Client: My target is a DUF2141 domain-containing protein from Pseudomonas sp. TTU2014-080ASC.

Target sequence: MGRQSYAGDVLVTVEGIQATATLYGALVNSTSGDWAQPALQVSRNEGETLHFADVPAGEYAIQVFQDLNGNAELDQSRRGVPLEPVGFSGNPSLFNGKPSADKARFEHGSADTQVSIRLRQPKKRN

Starting minibinder: QKLSDNMIIVDYQPLKDGLFQMEIEKIKENGEYYLYGVELYKKNGKRYLEISSAKWSDEENEYLPEPLSVIFEIPESEDSKIMDIALDFIKKQ

Co-folded model of the target and the binder:
Amino acid sequence: MGRQSYAGDVLVTVEGIQATATLYGALVNSTSGDWAQPALQVSRNEGETLHFADVPAGEYAIQVFQDLNGNAELDQSRRGVPLEPVGFSGNPSLFNGKPSADKARFEHGSADTQVSIRLRQPKKRN
Amino acid sequence: QKLSDNMIIVDYQPLKDGLFQMEIEKIKENGEYYLYGVELYKKNGKRYLEISSAKWSDEENEYLPEPLSVIFEIPESEDSKIMDIALDFIKKQ
Repeated sequence: MGRQSYAGDVLVTVEGIQATATLYGALVNSTSGDWAQPALQVSRNEGETLHFADVPAGEYAIQVFQDLNGNAELDQSRRGVPLEPVGFSGNPSLFNGKPSADKARFEHGSADTQVSIRLRQPKKRN
Repeated sequence: QKLSDNMIIVDYQPLKDGLFQMEIEKIKENGEYYLYGVELYKKNGKRYLEISSAKWSDEENEYLPEPLSVIFEIPESEDSKIMDIALDFIKKQ
């Protein structure tokens, strides 16, 4: 028998991708309430998935964005409105802007957790 | 999906258990653009329909949230009326 891990992985599937670009994800502790805290892990992929390894059991939140201009940063307006595709665990409403981390909270036990996150495109009038 | 001459669904996301998030763009008679968020969600075992609004700003080139936020409790017996409630409210704005 191989060595058993007491911390499972968090595996993210990102839906709603409309253009090819790098995905970035940040895993944070959901109890802080704000995304400004340092991420516990950062994940990056050129495809449609993100992977956070060996995450201890707890409550977390995930922010994902697609870096369309290649600067590796979430571009935002001066009022903090995302200018690139963005998504959050739990798929909370983004109508009033970026949700607090507690609105994106999910539970993670000792086994692997699957999270589906839908990217939301920046909103423009027609 | 065009709903009327001046209203169009610009985003719709179905969620579990018949819940959803939807956004409707409305152009008022004065030419101003508004975006309405319509969300059916569950909290403490009850279902709520929440409608929020944002107004397009040419200066900022983005929709700016407004303080409008109305919430309707939706019993399951009223499932067939959810869209009518939302659209009737938005039409009056």

Consultant: Every structure and binding outcome here is computed, not measured.

Client: Binder Val10 grazes target Asn126, Asp11 forms salt bridges with target Arg118 and Arg120, and Glu39 grazes target Ser93. Does V10I+D11E+E39D enhance binding?

Consultant: No, it reduces predicted binding, so the start remains our reference. Ile10 has no steady contact, Glu11 keeps only target Arg120, and Asp39 hydrogen-bonds to target Ser93. This candidate alone cannot show which mutation hurts.

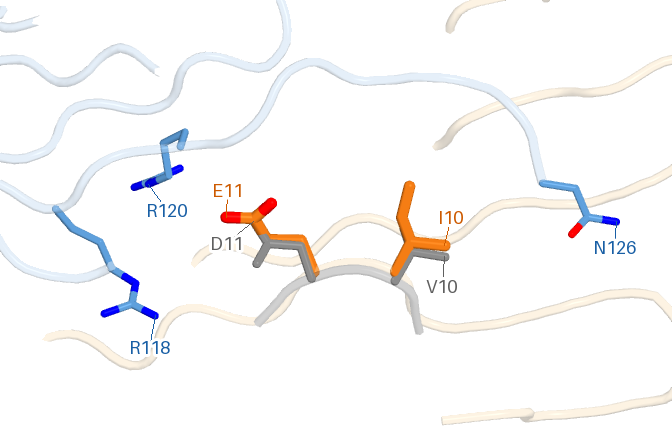
D11E and V10I, with old side chains gray, new ones orange, and target Arg118, Arg120 and Asn126 blue. Dashes in these pictures mark polar contacts in a single prediction; the text follows the consensus of the predictions, so the two can differ.

Client: The backbone of binder Asn61 hydrogen-bonds to target Lys124. Any binding benefit from N61Q?

Consultant: No predicted benefit, no harm. Gln61 keeps the bond, presumably because it doesn't involve the side chain.

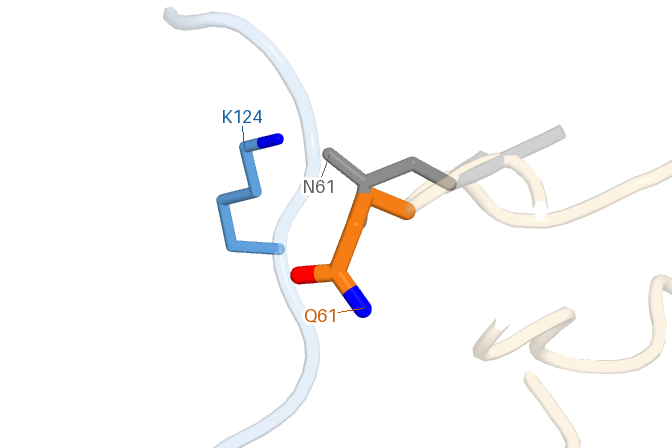
N61Q beside target Lys124.

Client: Binder Leu35 rests against target Phe95 and Lys123, while Val10 and Ser53 brush target Asn126 and Phe95, respectively. Is V10A+L35K+S53A worth synthesizing for tighter binding?

Consultant: No, it is predicted to bind worse. Lys35 keeps only target Phe95, Ala53 still brushes that ring, and Ala10 has no lasting contact. A positive charge near target Lys123 may be unwelcome, though L35K isn't isolated.

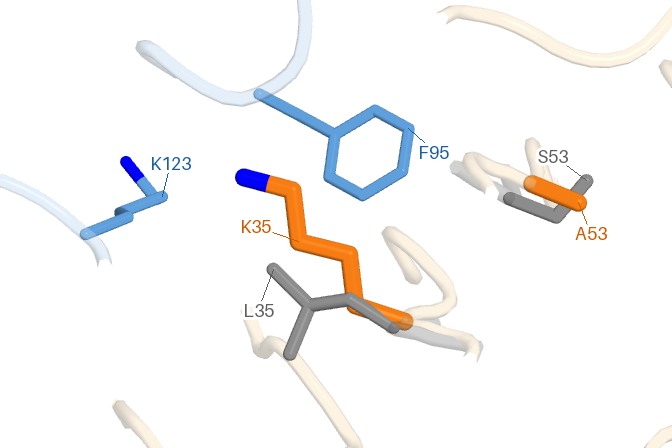
L35K and S53A with target Phe95 and Lys123.

Client: Back to binder Asp11, which pairs with target Arg118 and Arg120. Tag D11E alone: better, worse or tie.

Consultant: A predicted tie. Glu11 pairs only with target Arg120, which apparently suffices. The earlier loss therefore probably involves V10I, E39D or the combination.

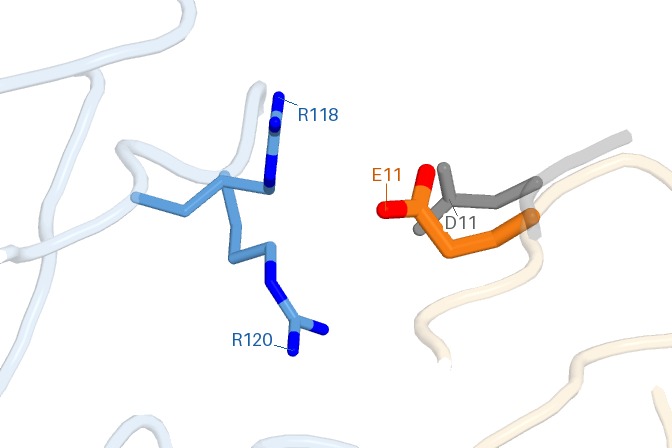
D11E with target Arg118 and Arg120.

Client: Binder Gln13 lies against target Arg118 and hydrogen-bonds to it. Does Q13Y enhance binding?

Consultant: Yes, it enhances predicted binding and becomes the reference. Tyr13 touches target Arg118 and Asn91, hydrogen-bonding to the latter. The ring's broader contact may outweigh the links that binder Asp11 and Gln21 lose to target Arg120.

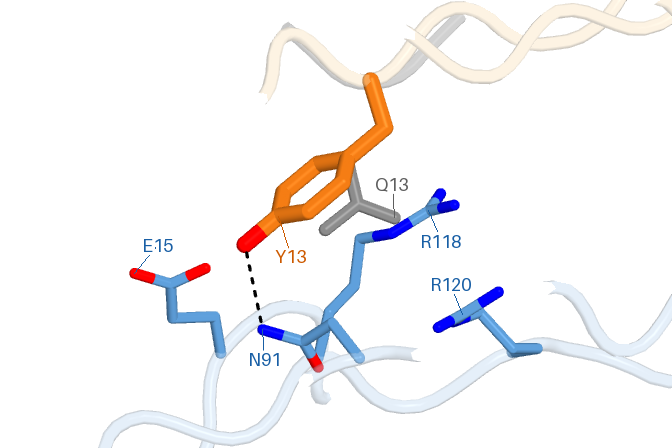
Q13Y with target Glu15, Asn91, Arg118 and Arg120.

Client: Binder Glu25 sits against target Asn126, hydrogen-bonding to its backbone and side chain. Any benefit from E25Q?

Consultant: Neither benefit nor harm is predicted. Gln25 retains the packing and the backbone bond, suggesting that the charge is dispensable.

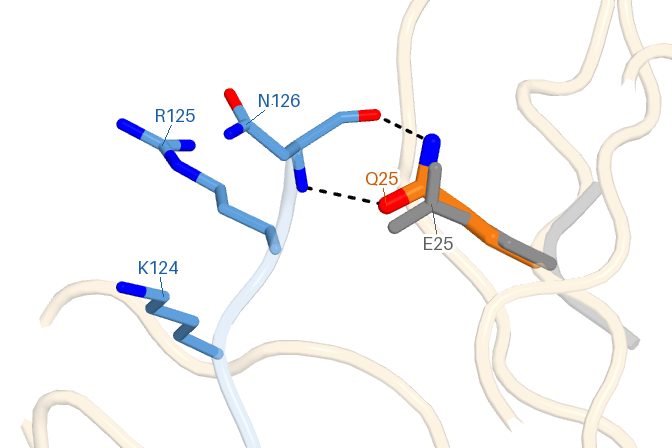
E25Q with target Lys124, Arg125 and Asn126.

Client: Binder Glu23 touches target Phe95 and pairs with target Lys123, Glu25 bonds to target Asn126, and Tyr33 leans on target Arg125. Is E23D+E25H+Y33P worth synthesizing?

Consultant: Probably not; predicted binding looks unchanged. Asp23 keeps the salt bridge but loses target Phe95. His25 touches target Asn126 and bonds to the backbone of target Arg125, a residue Pro33 still contacts. Gains and losses may cancel.

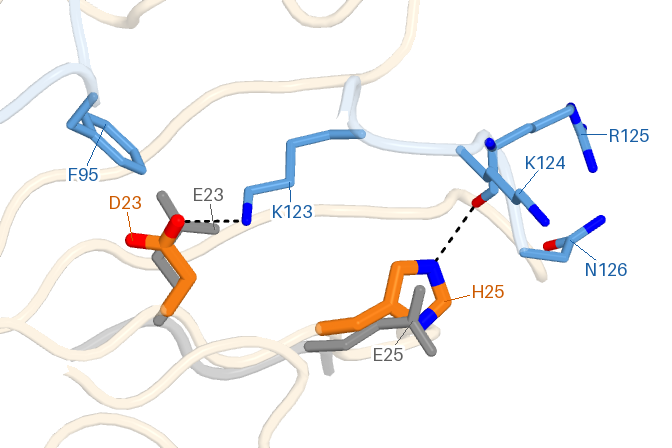
E25H and E23D with target Phe95 and Lys123 through Asn126.

Client: Binder Tyr13 contacts target Asn91 and Arg118, Glu25 bonds to target Asn126, and Asn61 to target Lys124. How would you tag Y13E+E25T+N61D?

Consultant: Worse, by prediction. Glu13 keeps target Asn91 and forms a salt bridge with target Arg118, but Thr25 and Asp61 make no steady contact. Losing those bonds to the target's C-terminal tail plausibly outweighs the new bridge.

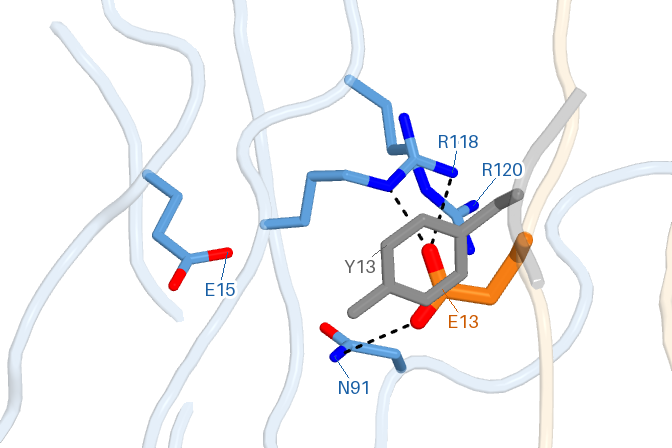
Y13E with target Glu15, Asn91, Arg118 and Arg120.

Client: Binder Ser52 touches target Phe95, Ser53 skims it, and Trp56 lies against target Lys124 and Arg125. Does S52H+S53T+W56Y enhance binding?

Consultant: No, modelled binding falls. His52 and Thr53 keep similar contacts, while Tyr56 reaches only target Arg125. The smaller ring may cover the tail less well, although the other mutations could contribute.

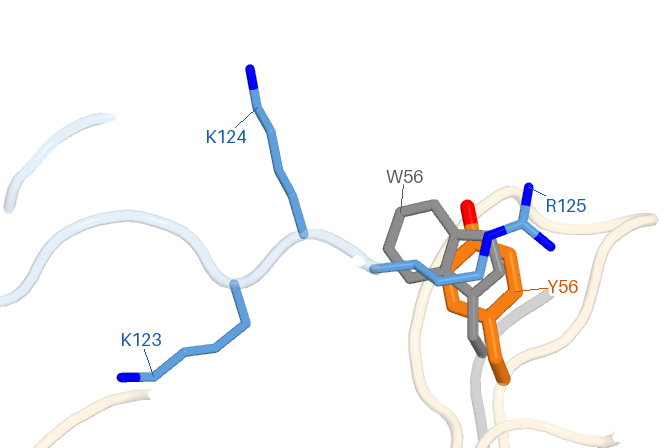
W56Y with target Lys123, Lys124 and Arg125.

Client: Any benefit from E25N, which shortens the binder side chain bonded to target Asn126?

Consultant: No benefit and no harm are expected. Asn25 loses the bond to that residue's backbone but still touches and hydrogen-bonds to it, which seems sufficient.

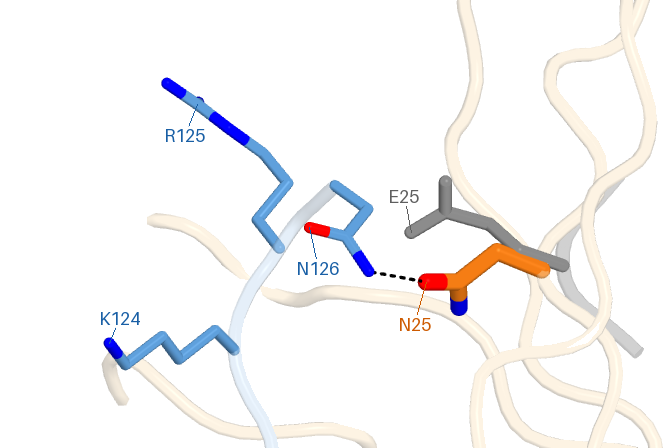
E25N with target Lys124, Arg125 and Asn126.

Client: Binder Trp56 packs against target Lys124 and Arg125, both positively charged. Is W56E worth synthesizing?

Consultant: No, expect weaker binding. Glu56 touches target Arg125 and forms a salt bridge with it, but loses target Lys124. Opposite charge apparently cannot replace a broad ring lying along these long side chains.

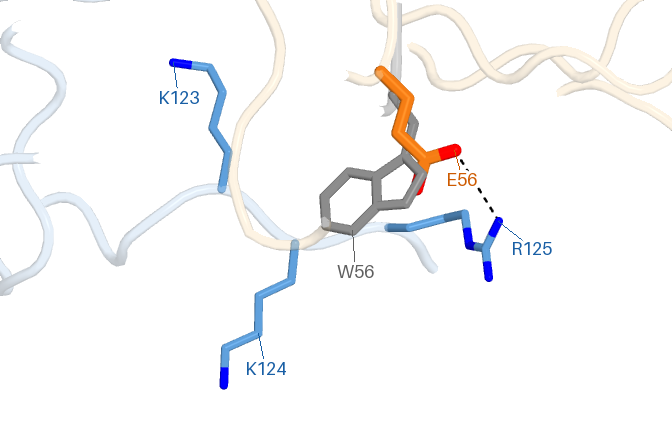
W56E with target Lys123, Lys124 and Arg125.

Client: Binder Tyr33 rests on target Arg125. Is Y33T better, worse or a tie?

Consultant: A computed tie. Thr33 maintains that contact, so an aromatic ring seems unnecessary here.

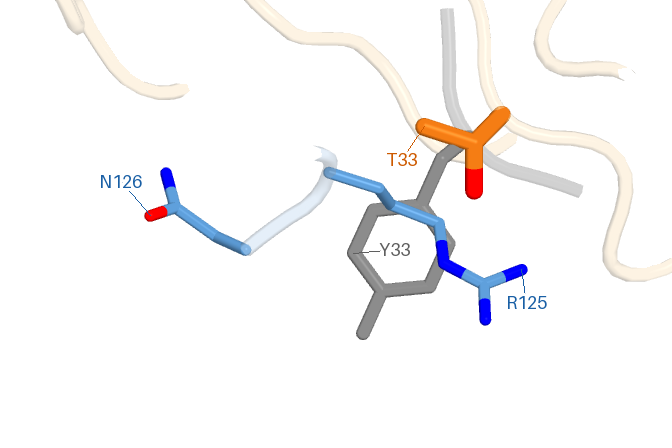
Y33T with target Arg125 and Asn126.

Client: Binder Tyr13 meets target Asn91 and Arg118, Tyr33 meets target Arg125, and loop residue Ser52 meets target Phe95. Does Y13N+Y33Q+S52P enhance binding?

Consultant: Yes, predicted binding improves, making this the reference. Asn13 hydrogen-bonds to target Arg118 and touches target Arg120, while Pro52 stays against target Phe95. Gln33 hydrogen-bonds to target Arg125 and the backbones of target Lys124 and Asn126. An amide can both donate and accept hydrogen bonds, which may suit the tail, but no single mutation can take the credit.

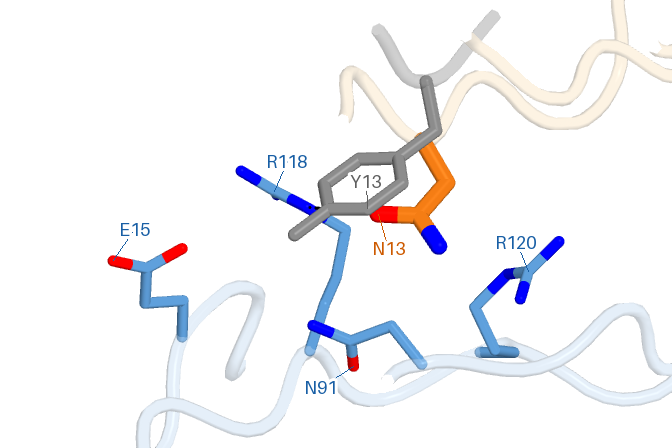
Y13N with target Glu15, Asn91, Arg118 and Arg120.

Client: Binder Glu62 hydrogen-bonds to target Ser77 and touches target Arg79. Any benefit from E62D?

Consultant: None. It's a predicted liability. Asp62 pairs with target Arg79 and touches target Val81, but loses the serine bond, perhaps because it is too short to reach.

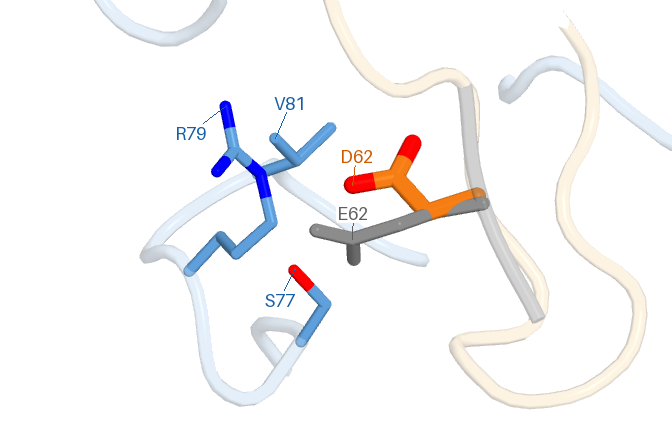
E62D with target Ser77, Arg79 and Val81.

Client: Binder Trp56 now spans target Lys123, Lys124 and Arg125. Is W56Q worth synthesizing?

Consultant: No, it is predicted to bind far worse. No reliable bound arrangement emerges, so I can't describe new contacts. As with the other replacements here, losing tryptophan's large flat surface is a likely cause.

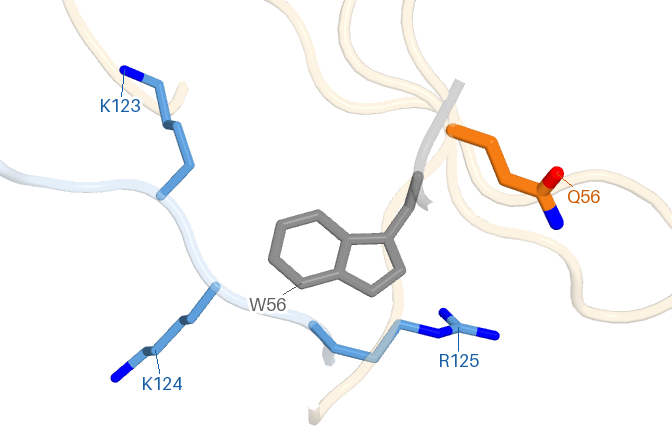
W56Q laid onto the reference's pose, with target Lys123, Lys124 and Arg125.

Client: Binder Glu25 bonds to target Asn126, Ala54 touches target Phe95, and Glu62 contacts target Ser77 and Arg79. Your tag for E25H+A54L+E62L?

Consultant: Far worse in the predictions. His25 keeps target Asn126, Leu54 touches target Phe95 and Lys123, and Leu62 lies against target Ser77, Arg79 and Val81 without a hydrogen bond. That missing bond or crowding at binder position 54 could be responsible; the effects aren't separated.

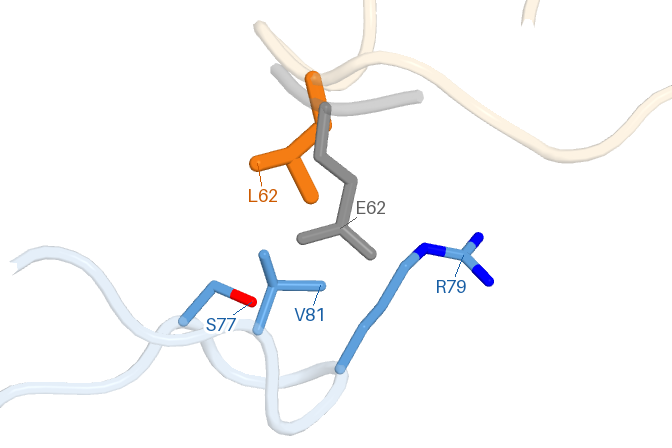
E62L with target Ser77, Arg79 and Val81.

Client: Binder Gly37, in the fourth strand, only just reaches target Phe95. Does G37V enhance binding?

Consultant: No, it sharply reduces predicted binding. Val37 does pack against the ring, but binder Gln21 loses its bond to target Asn91, and other contacts rearrange. The added bulk may shift how the target sits.

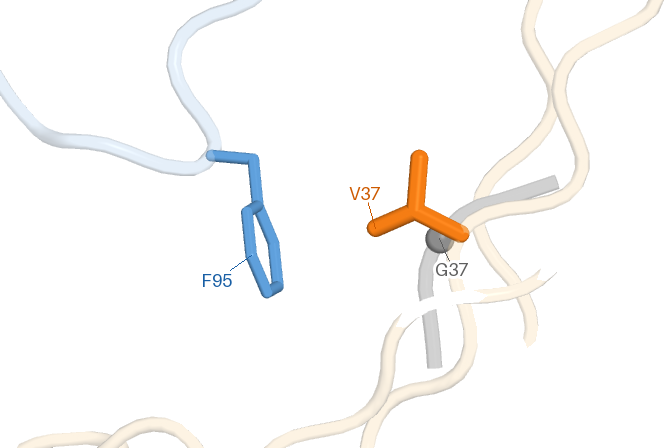
G37V beside target Phe95.

Client: Binder Gln21, in the third strand, touches target Ser93 and hydrogen-bonds to target Arg120 and the backbone of target Asn91. Any benefit from Q21N?

Consultant: Yes, a predicted benefit, and it becomes the reference. Asn21 makes the same contacts, while binder Asn13 shifts its packing from target Arg118 and Arg120 to target Asn91. The contacts don't clearly explain the gain, though a shorter side chain may cost less to immobilize.

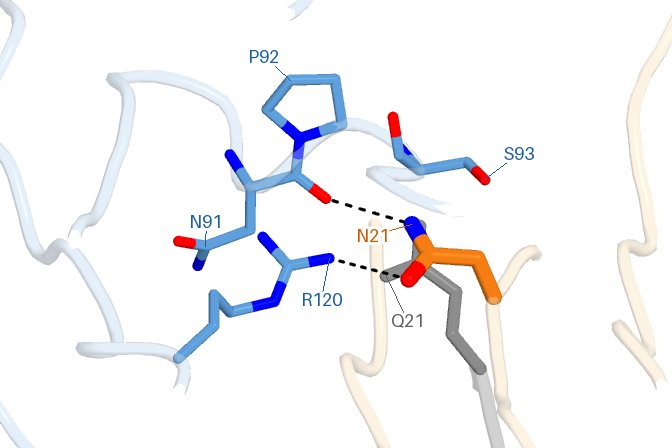
Q21N with target Asn91, Pro92, Ser93 and Arg120.

Client: Binder loop residue Glu60 forms salt bridges with target Arg78 and Arg79. Is E60Q worth synthesizing?

Consultant: Probably not; computed binding looks unchanged, so Glu60 stays. Gln60 has no persistent contact, suggesting that those bridges add little, perhaps because water competes for the charges.

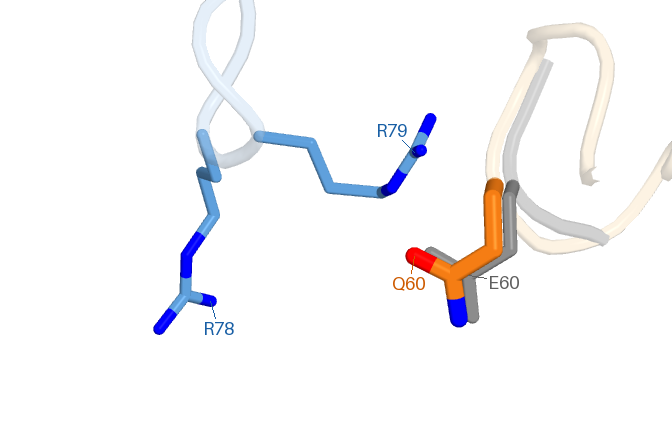
E60Q with target Arg78 and Arg79.

Client: Which candidate is best overall?

Consultant: The one carrying Q13N+Q21N+Y33Q+S52P relative to the start. Its predicted binding is far better than the starting design's, and its interface is modelled with confidence.

Final sequence: QKLSDNMIIVDYNPLKDGLFNMEIEKIKENGEQYLYGVELYKKNGKRYLEIPSAKWSDEENEYLPEPLSVIFEIPESEDSKIMDIALDFIKKQ

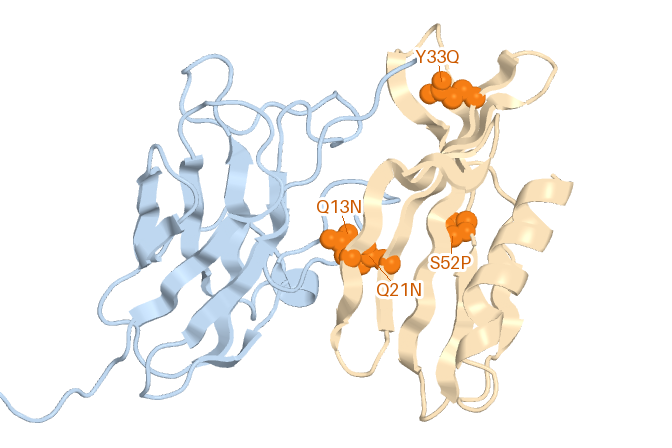
The whole final complex, with the target pale blue, the binder pale orange and side chains that differ from the start as orange spheres.

Client: What does this target want from a binder?

Consultant: Along the target's tail, Lys123 to Asn126, the predictions favor a large aromatic surface with polar partners nearby. Binder Trp56 supplies that surface, and every candidate replacing it fares worse. Binder Glu23 supplies an acid for target Lys123, and Gln33 bonds to the tail's backbone, though its benefit appears only alongside Asn13 and Pro52. Binder position 25 tolerates an acid or an amide.

Around target Phe95, they favor binder Leu35 with compact neighbors: Gly37, Pro52 and Ala54. Near target Asn91, Arg118 and Arg120, they favor an acid at binder position 11 and short amides at 13 and 21, although tyrosine at 13 also improves on glutamine. Near target Ser77, they prefer the reach of binder Glu62.

They argue against bulk at binder position 37, shortening at 62 and, less certainly, lysine at 35 or leucine at 54. Salt bridges alone are a poor guide on this positively charged surface: those of binder Glu60 appear dispensable, and a new one doesn't make up for losing Trp56.